The binder covered a largely helical surface of Cmr5, a bacterial protein associated with the CRISPR type III-B/RAMP module. Nonpolar side chains and a tyrosine made up much of this patch, with arginines and acidic residues alongside. The binder, a 63-residue minibinder, lay across it with its first two helices.

Target sequence: MKKSEFNKMIKLADEKLRAANLINNDNISKKYDGKTAALSVSVAMSDILPTLAIYYQEFEENGACRRKVLNVVATMINKPDEEGTKFSNAEDLMRYAVGRDADLQYIKRQVIDCAIALKHVVRTYNLV

Starting binder sequence: MESNLSYEEQRQMAALVFEAILEAEKEGDPAKAARAVEFFLEALYSDASVEELKRRFRERFFN

Folding the sequences together gives this model.
């Protein structure tokens, strides 16, 4: 990925992270540092569908959970064949990904790239 | 190590797992969602056919 494309993805990640209301007075739960780092590694080292299932099934009270990470990542990814439209949330991404005609290689690459950018952005905030 | 399931077979299992997670959320039962994902992870390396794995999954999570 070119440096200029990565910088654009960093800006997008920050925008979507803030839109998800995970940042409060420049603070974010320290749990998101590990959860964002683990997503890109898991996708790179294993199959995309099991990783998505792992991130989707987890829903924790008090705001820190893998599904919220997947929600942010989903809103960064352009839907295939729907120019200019991003996934709305993790559920929208999951419904696409388990569909018969899903472009899983594209989704895998997008999740990896978006999670890396998101990891870098999370680390720019105060981890509480 | 590669799964014994093809990508198409993984998709079929993932679709069932996704539905079970939705049901677990509706029921307020996060342990059910965790068990569904655990089944999927174990299924990846099972020597049972995907049709048998789907039958076992439905029996455990949808009955």
């Amino acid at each position: 990925m070119k440096k200029s494309e990565f910088n654009k993805m960093i800006k997008l990640a920050d925008e979507k992270l803030r839109a998800a209301n995970l940042i409060n007075n420049d603070n974010i739960s320290k749990k998101y540092d590990g959860k964002t780092a683990a997503l890109s590694v898991s996708v790179a080292m294993s199959d995309i569908l099991p990783t998505l299932a792992i991130y989707y099934q987890e829903f924790e009270e008090n705001g820190a959970c893998r599904r919220k990470v997947l929600n942010v990542v989903a809103t960064m990814i352009n839907k295939p064949d729907e120019e200019g439209t991003k996934f709305s949330n993790a559920e929208d991404l999951m419904r696409y990904a388990v569909g018969r005609d899903a472009d899983l290689q594209y989704i895998k690459r997008q999740v990896i790239d978006c999670a890396i950018a998101l990891k870098h952005v999370v680390r720019t905030y105060n981890l509480v | 190590m590669e799964s014994n399931l093809s990508y198409e077979e993984q998709r079929q299992m993932a679709a069932l797992v996704f539905e079970a997670i939705l049901e677990a959320e509706k029921e307020g039962d996060p342990a059910k969602a965790a068990r569904a994902v655990e089944f999927f992870l174990e299924a990846l390396y099972s020597d049972a056919s995907v049709e048998e794995l789907k039958r076992r999954f439905r029996e455990r999570f949808f009955n």

All structures and effects on binding were computed, not measured. Each candidate was made from the working design, the best one so far, and compared with it. Replacements always refer to the binder.

## Candidate 1: E25M and V37Y

Glu25, in helix 1, formed a salt bridge with target Arg67, while Val37, in helix 2, rested against target Ala53, Ile54 and Gln57. The candidate scored far below the starting design. No reliable complex was modelled, so contacts could not show which replacement was responsible.

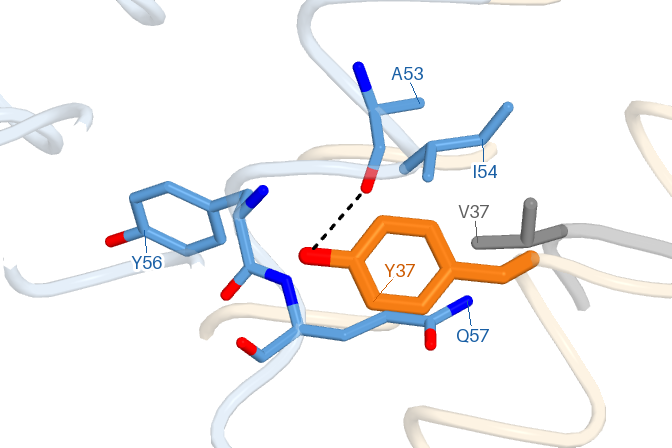
V37Y, with the old side chain in gray, the new one in orange, and target Ala53, Ile54, Tyr56 and Gln57 in blue. Dashes in these pictures mark polar contacts in a single prediction; the text goes by what most predictions agree on, which may be fewer bonds.

## Candidate 2: R11F and F18M

In helix 1, Arg11 hydrogen-bonded to the backbone of target Val98 and lay against that residue and Arg100. Phe18 contacted target Tyr56, Met94 and Arg95. Predicted binding was greatly reduced. The binder could not be placed with confidence, leaving the cause open.

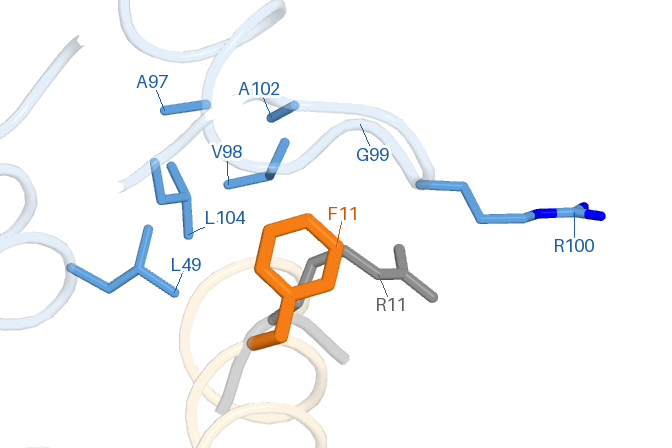
R11F near target Leu49, Val98, Gly99 and Arg100.

## Candidate 3: I21F and F40L

Ile21, in helix 1, touched target Tyr56, and Phe40, in helix 2, covered target Leu49, Pro50 and Ala53. The pair was predicted to weaken binding sharply. Phe21 reached target Ala53 and Gln57 as well as Tyr56, but Leu40 kept only Pro50. Binder Arg11 gained target Leu49, and binder Val37 lost Ala53. Thinner coverage at position 40 or crowding at 21 may have been to blame.

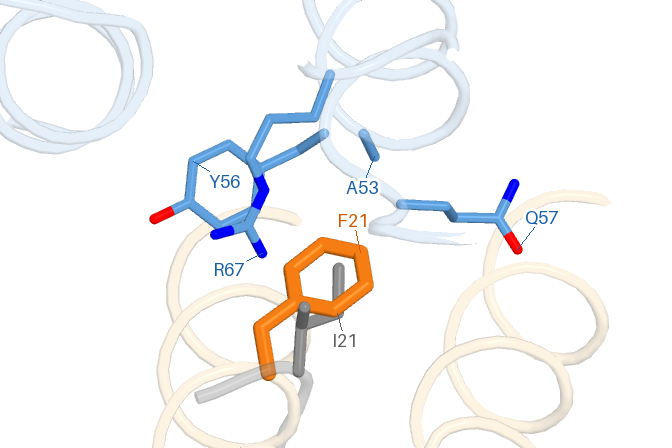
I21F among target Ala53, Tyr56, Gln57 and Arg67.

## Candidate 4: F18L and E38Q

Phe18 sat against target Tyr56, Met94 and Arg95, whereas Glu38, in helix 2, had no lasting contact with the target. Predicted binding was improved, and this candidate became the working design. Leu18 kept the same partners, Gln38 stayed off the target, and binder Glu19 gained a salt bridge with target Arg95. Leucine may have fitted the site more comfortably than the ring, although neither replacement was tested alone.

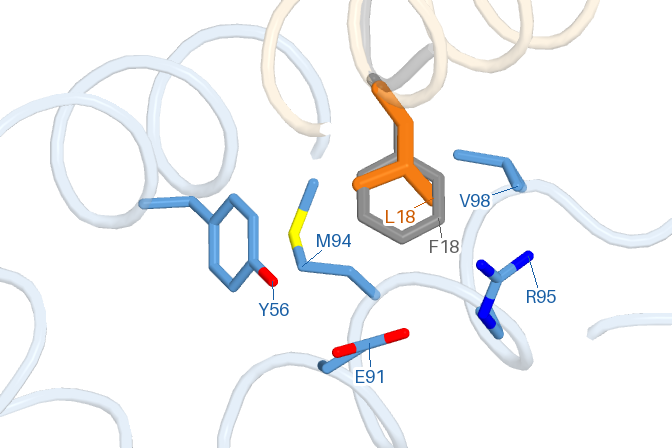
F18L beside target Tyr56, Met94 and Arg95.

## Candidate 5: E25G and L44A

Glu25 paired with target Arg67, and Leu44, in helix 2, leaned on target Pro50. This candidate scored far below the working design. Neither small residue held a contact, and binder Glu19 lost its salt bridge. Lost charge pairing and nonpolar packing could both have contributed, and glycine may also have loosened the helix.

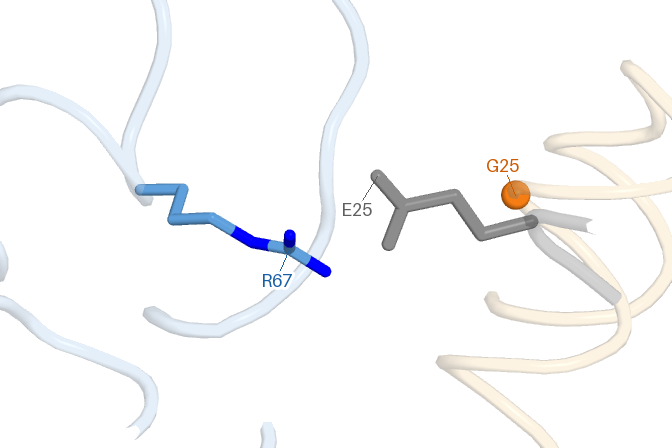
E25G opposite target Arg67.

## Candidate 6: L22F and F40M

Leu22, in helix 1, touched target Tyr56, while Phe40 spanned target Leu49, Pro50 and Ala53. Together the replacements greatly reduced predicted binding. Phe22 added contacts with target Glu91 and Arg95, Met40 lost Ala53, and binder Arg11 came near the like-charged target Arg100. Flexible methionine may have been a poor substitute for the flat ring, though its effect was not isolated.

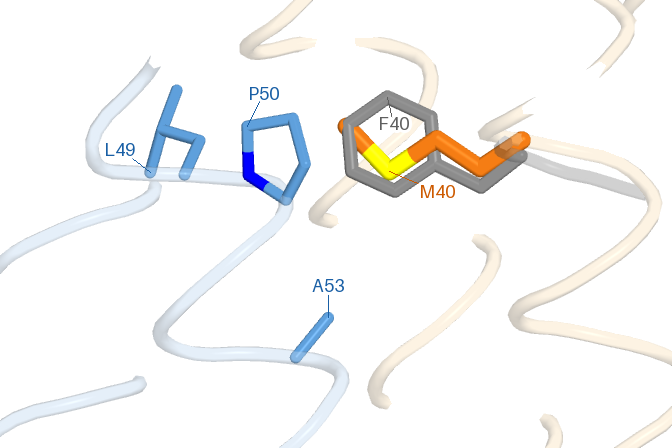
F40M against target Leu49, Pro50 and Ala53.

## Candidate 7: F40Y

This replacement added a hydroxyl to the ring that covered target Leu49, Pro50 and Ala53. It was predicted to weaken binding severely. Tyr40 retained Pro50 and Ala53 but lost Leu49. The nonpolar site probably had little room for a hydroxyl, which is costly to bury without a hydrogen-bond partner.

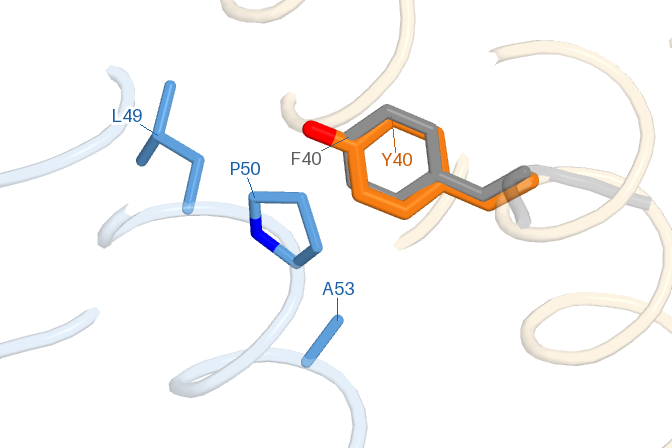
F40Y with target Leu49, Pro50 and Ala53.

## Candidate 8: L44Y

Leu44 made a nonpolar contact with target Pro50. With tyrosine there, the candidate scored below the working design. Tyr44 kept Pro50, and both it and binder Tyr7 touched and hydrogen-bonded to target Asp47, while binder Glu19 lost its salt bridge. The new bonds may not have repaid the cost of stripping water from the aspartate.

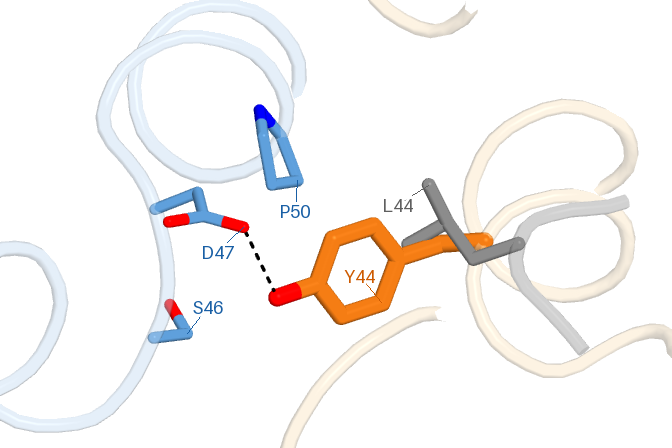
L44Y near target Ser46, Asp47 and Pro50.

## Candidate 9: L22M

Leu22 lay against target Tyr56. Methionine left predicted binding essentially unchanged and was not kept. Met22 touched target Arg95 instead, and binder Glu19 lost its salt bridge to that arginine. Either the changes offset each other or these contacts mattered little.

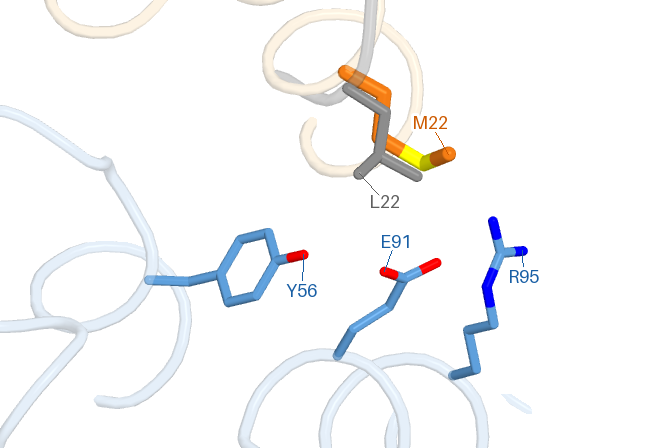
L22M beside target Tyr56, Glu91 and Arg95.

## Candidate 10: D47L

The binder's own Asp47 sat in a loop, without a stable contact with the target. The candidate scored about level with the working design, which stayed as it was. Leu47 did not engage the target either, which likely explained the indifference.

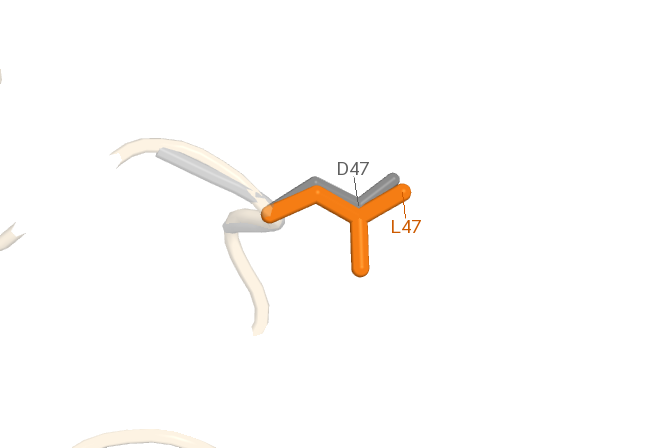
D47L in the binder, with no target residue near enough to draw.

## Candidate 11: V37A and F40Y

Val37 touched target Ala53, Ile54 and Gln57, and Phe40, a turn away, covered target Leu49, Pro50 and Ala53. Predicted binding was reduced by a wide margin. Ala37 kept only Gln57, and Tyr40 again lost Leu49. Binder Gln10 and Ala14 parted from target Asp47 and Leu49, respectively, although binder Tyr7 reached target Leu104. Since F40Y alone had been very damaging, the share due to V37A was unclear.

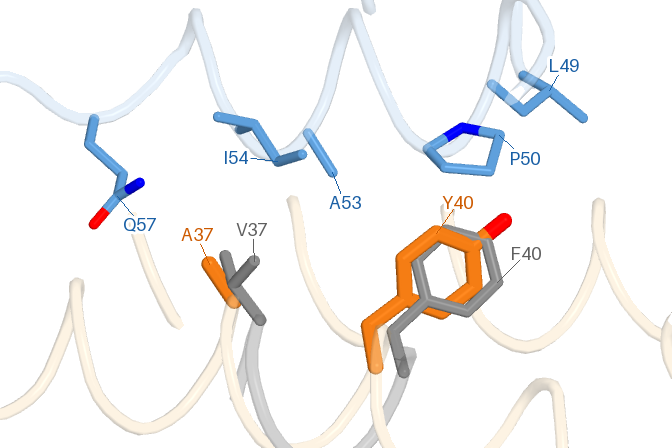
F40Y and V37A along target Leu49, Pro50, Ala53, Ile54 and Gln57.

## Candidate 12: S3G and Y7D

Ser3, in the N-terminal loop, and Tyr7, in helix 1, only grazed target Asp47. Predicted binding stayed about the same, and the replacements were not carried forward. Neither new residue held a contact, suggesting that the original ones had contributed little there.

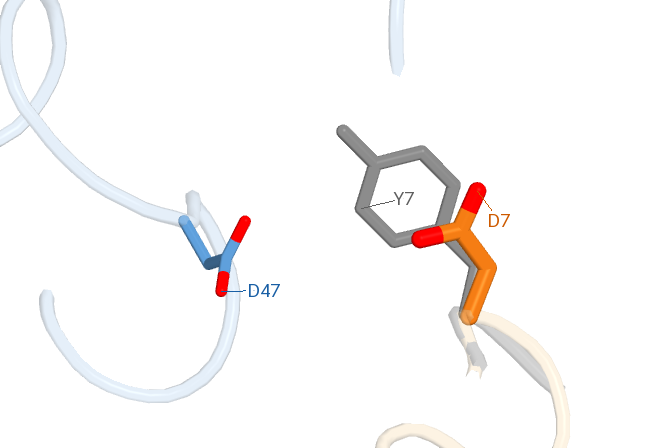
Y7D near target Asp47.

## Candidate 13: A34K

Ala34, in helix 2, just brushed target Gln57. The candidate scored above the working design and took its place. Lys34 still made only marginal contact with Gln57, and binder Arg11 drew close to the like-charged target Arg100. These contacts did not explain the gain.

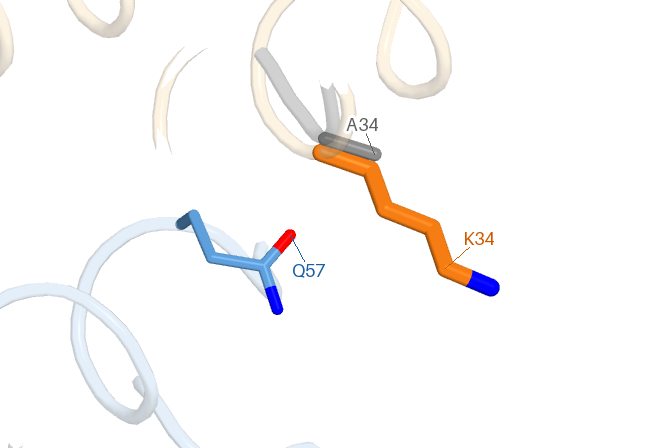
A34K next to target Gln57.

## Candidate 14: A15V

Ala15, in helix 1, rested on target Val98. Valine made no appreciable difference to predicted binding and was not adopted. Val15 touched the same residue, so the site apparently accepted extra bulk without rewarding it.

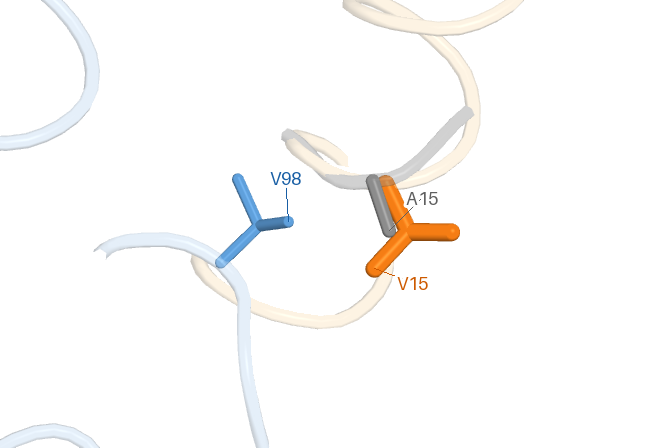
A15V facing target Val98.

## Candidate 15: R11W and E25F

Arg11 hydrogen-bonded to the backbone of target Val98 and touched both Val98 and Arg100. Glu25 paired with target Arg67 and by now also contacted Phe59. The aromatic replacements were predicted to weaken binding drastically. No dependable binding arrangement emerged, so the loss of polar interactions remained only a plausible cause.

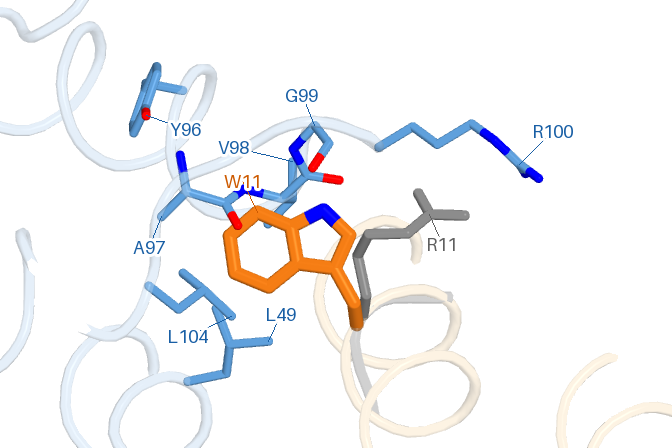
R11W laid onto the earlier design's pose, near target Leu49, Val98 and Arg100.

## Candidate 16: V17L and F40Q

Val17, in helix 1, scarcely reached target Ala53, while Phe40 lay over target Leu49, Pro50 and Ala53. The result scored far below the working design. Leu17 settled against Ala53, but Gln40 made no lasting contact. Binder Val37 lost Ala53, and binder Gln10 lost its hydrogen bond to target Asp47. Polar glutamine probably suited the nonpolar patch poorly, though Leu17 may also have interfered.

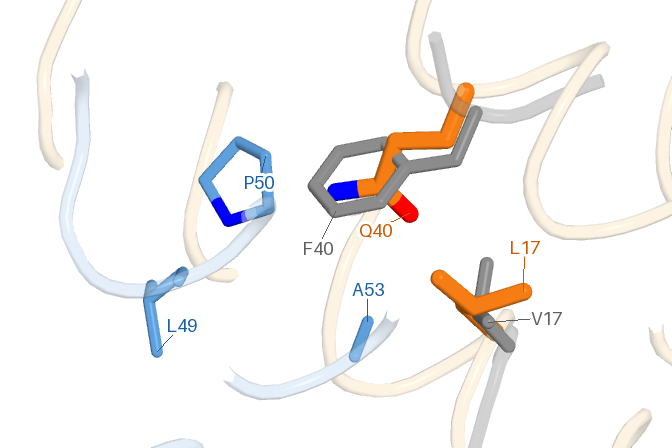
F40Q and V17L around target Leu49, Pro50 and Ala53.

## The final design

Candidate 13 was the best overall. It carried F18L, E38Q and A34K, scored far above the starting design, and had a confidently predicted interface.

Final binder sequence: MESNLSYEEQRQMAALVLEAILEAEKEGDPAKAKRAVQFFLEALYSDASVEELKRRFRERFFN

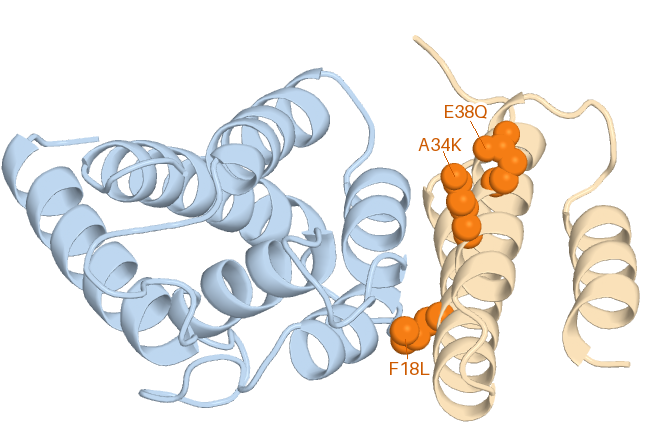
The final complex, with the target in pale blue, the binder in pale orange, and the F18L, E38Q and A34K side chains as orange spheres.

## What Cmr5 wanted from a binder

On helix 2, the predictions favored phenylalanine at position 40, over target Leu49, Pro50 and Ala53, flanked by nonpolar Val37, Leu41 and Leu44. Every candidate that replaced Phe40 fared far worse, although only tyrosine was tested alone. Lysine was preferred to alanine at position 34, at the edge of the interface.

On helix 1, they favored Leu18 against target Tyr56, Met94 and Arg95, at least together with binder Gln38, and retained Ile21 beside Tyr56. Polar links ran from binder Gln10 to target Asp47, from Arg11 to the target's Val98 backbone, and from Glu25 to target Arg67. The salt bridge made by binder Glu19 appeared dispensable, and binder positions 3, 7, 15, 22 and 47 tolerated the replacements tried.

The predictions argued against tyrosine at 40 or 44. On the weaker evidence of paired replacements, they also argued against shrinking Leu44 or giving up the charged side chains at 11 and 25.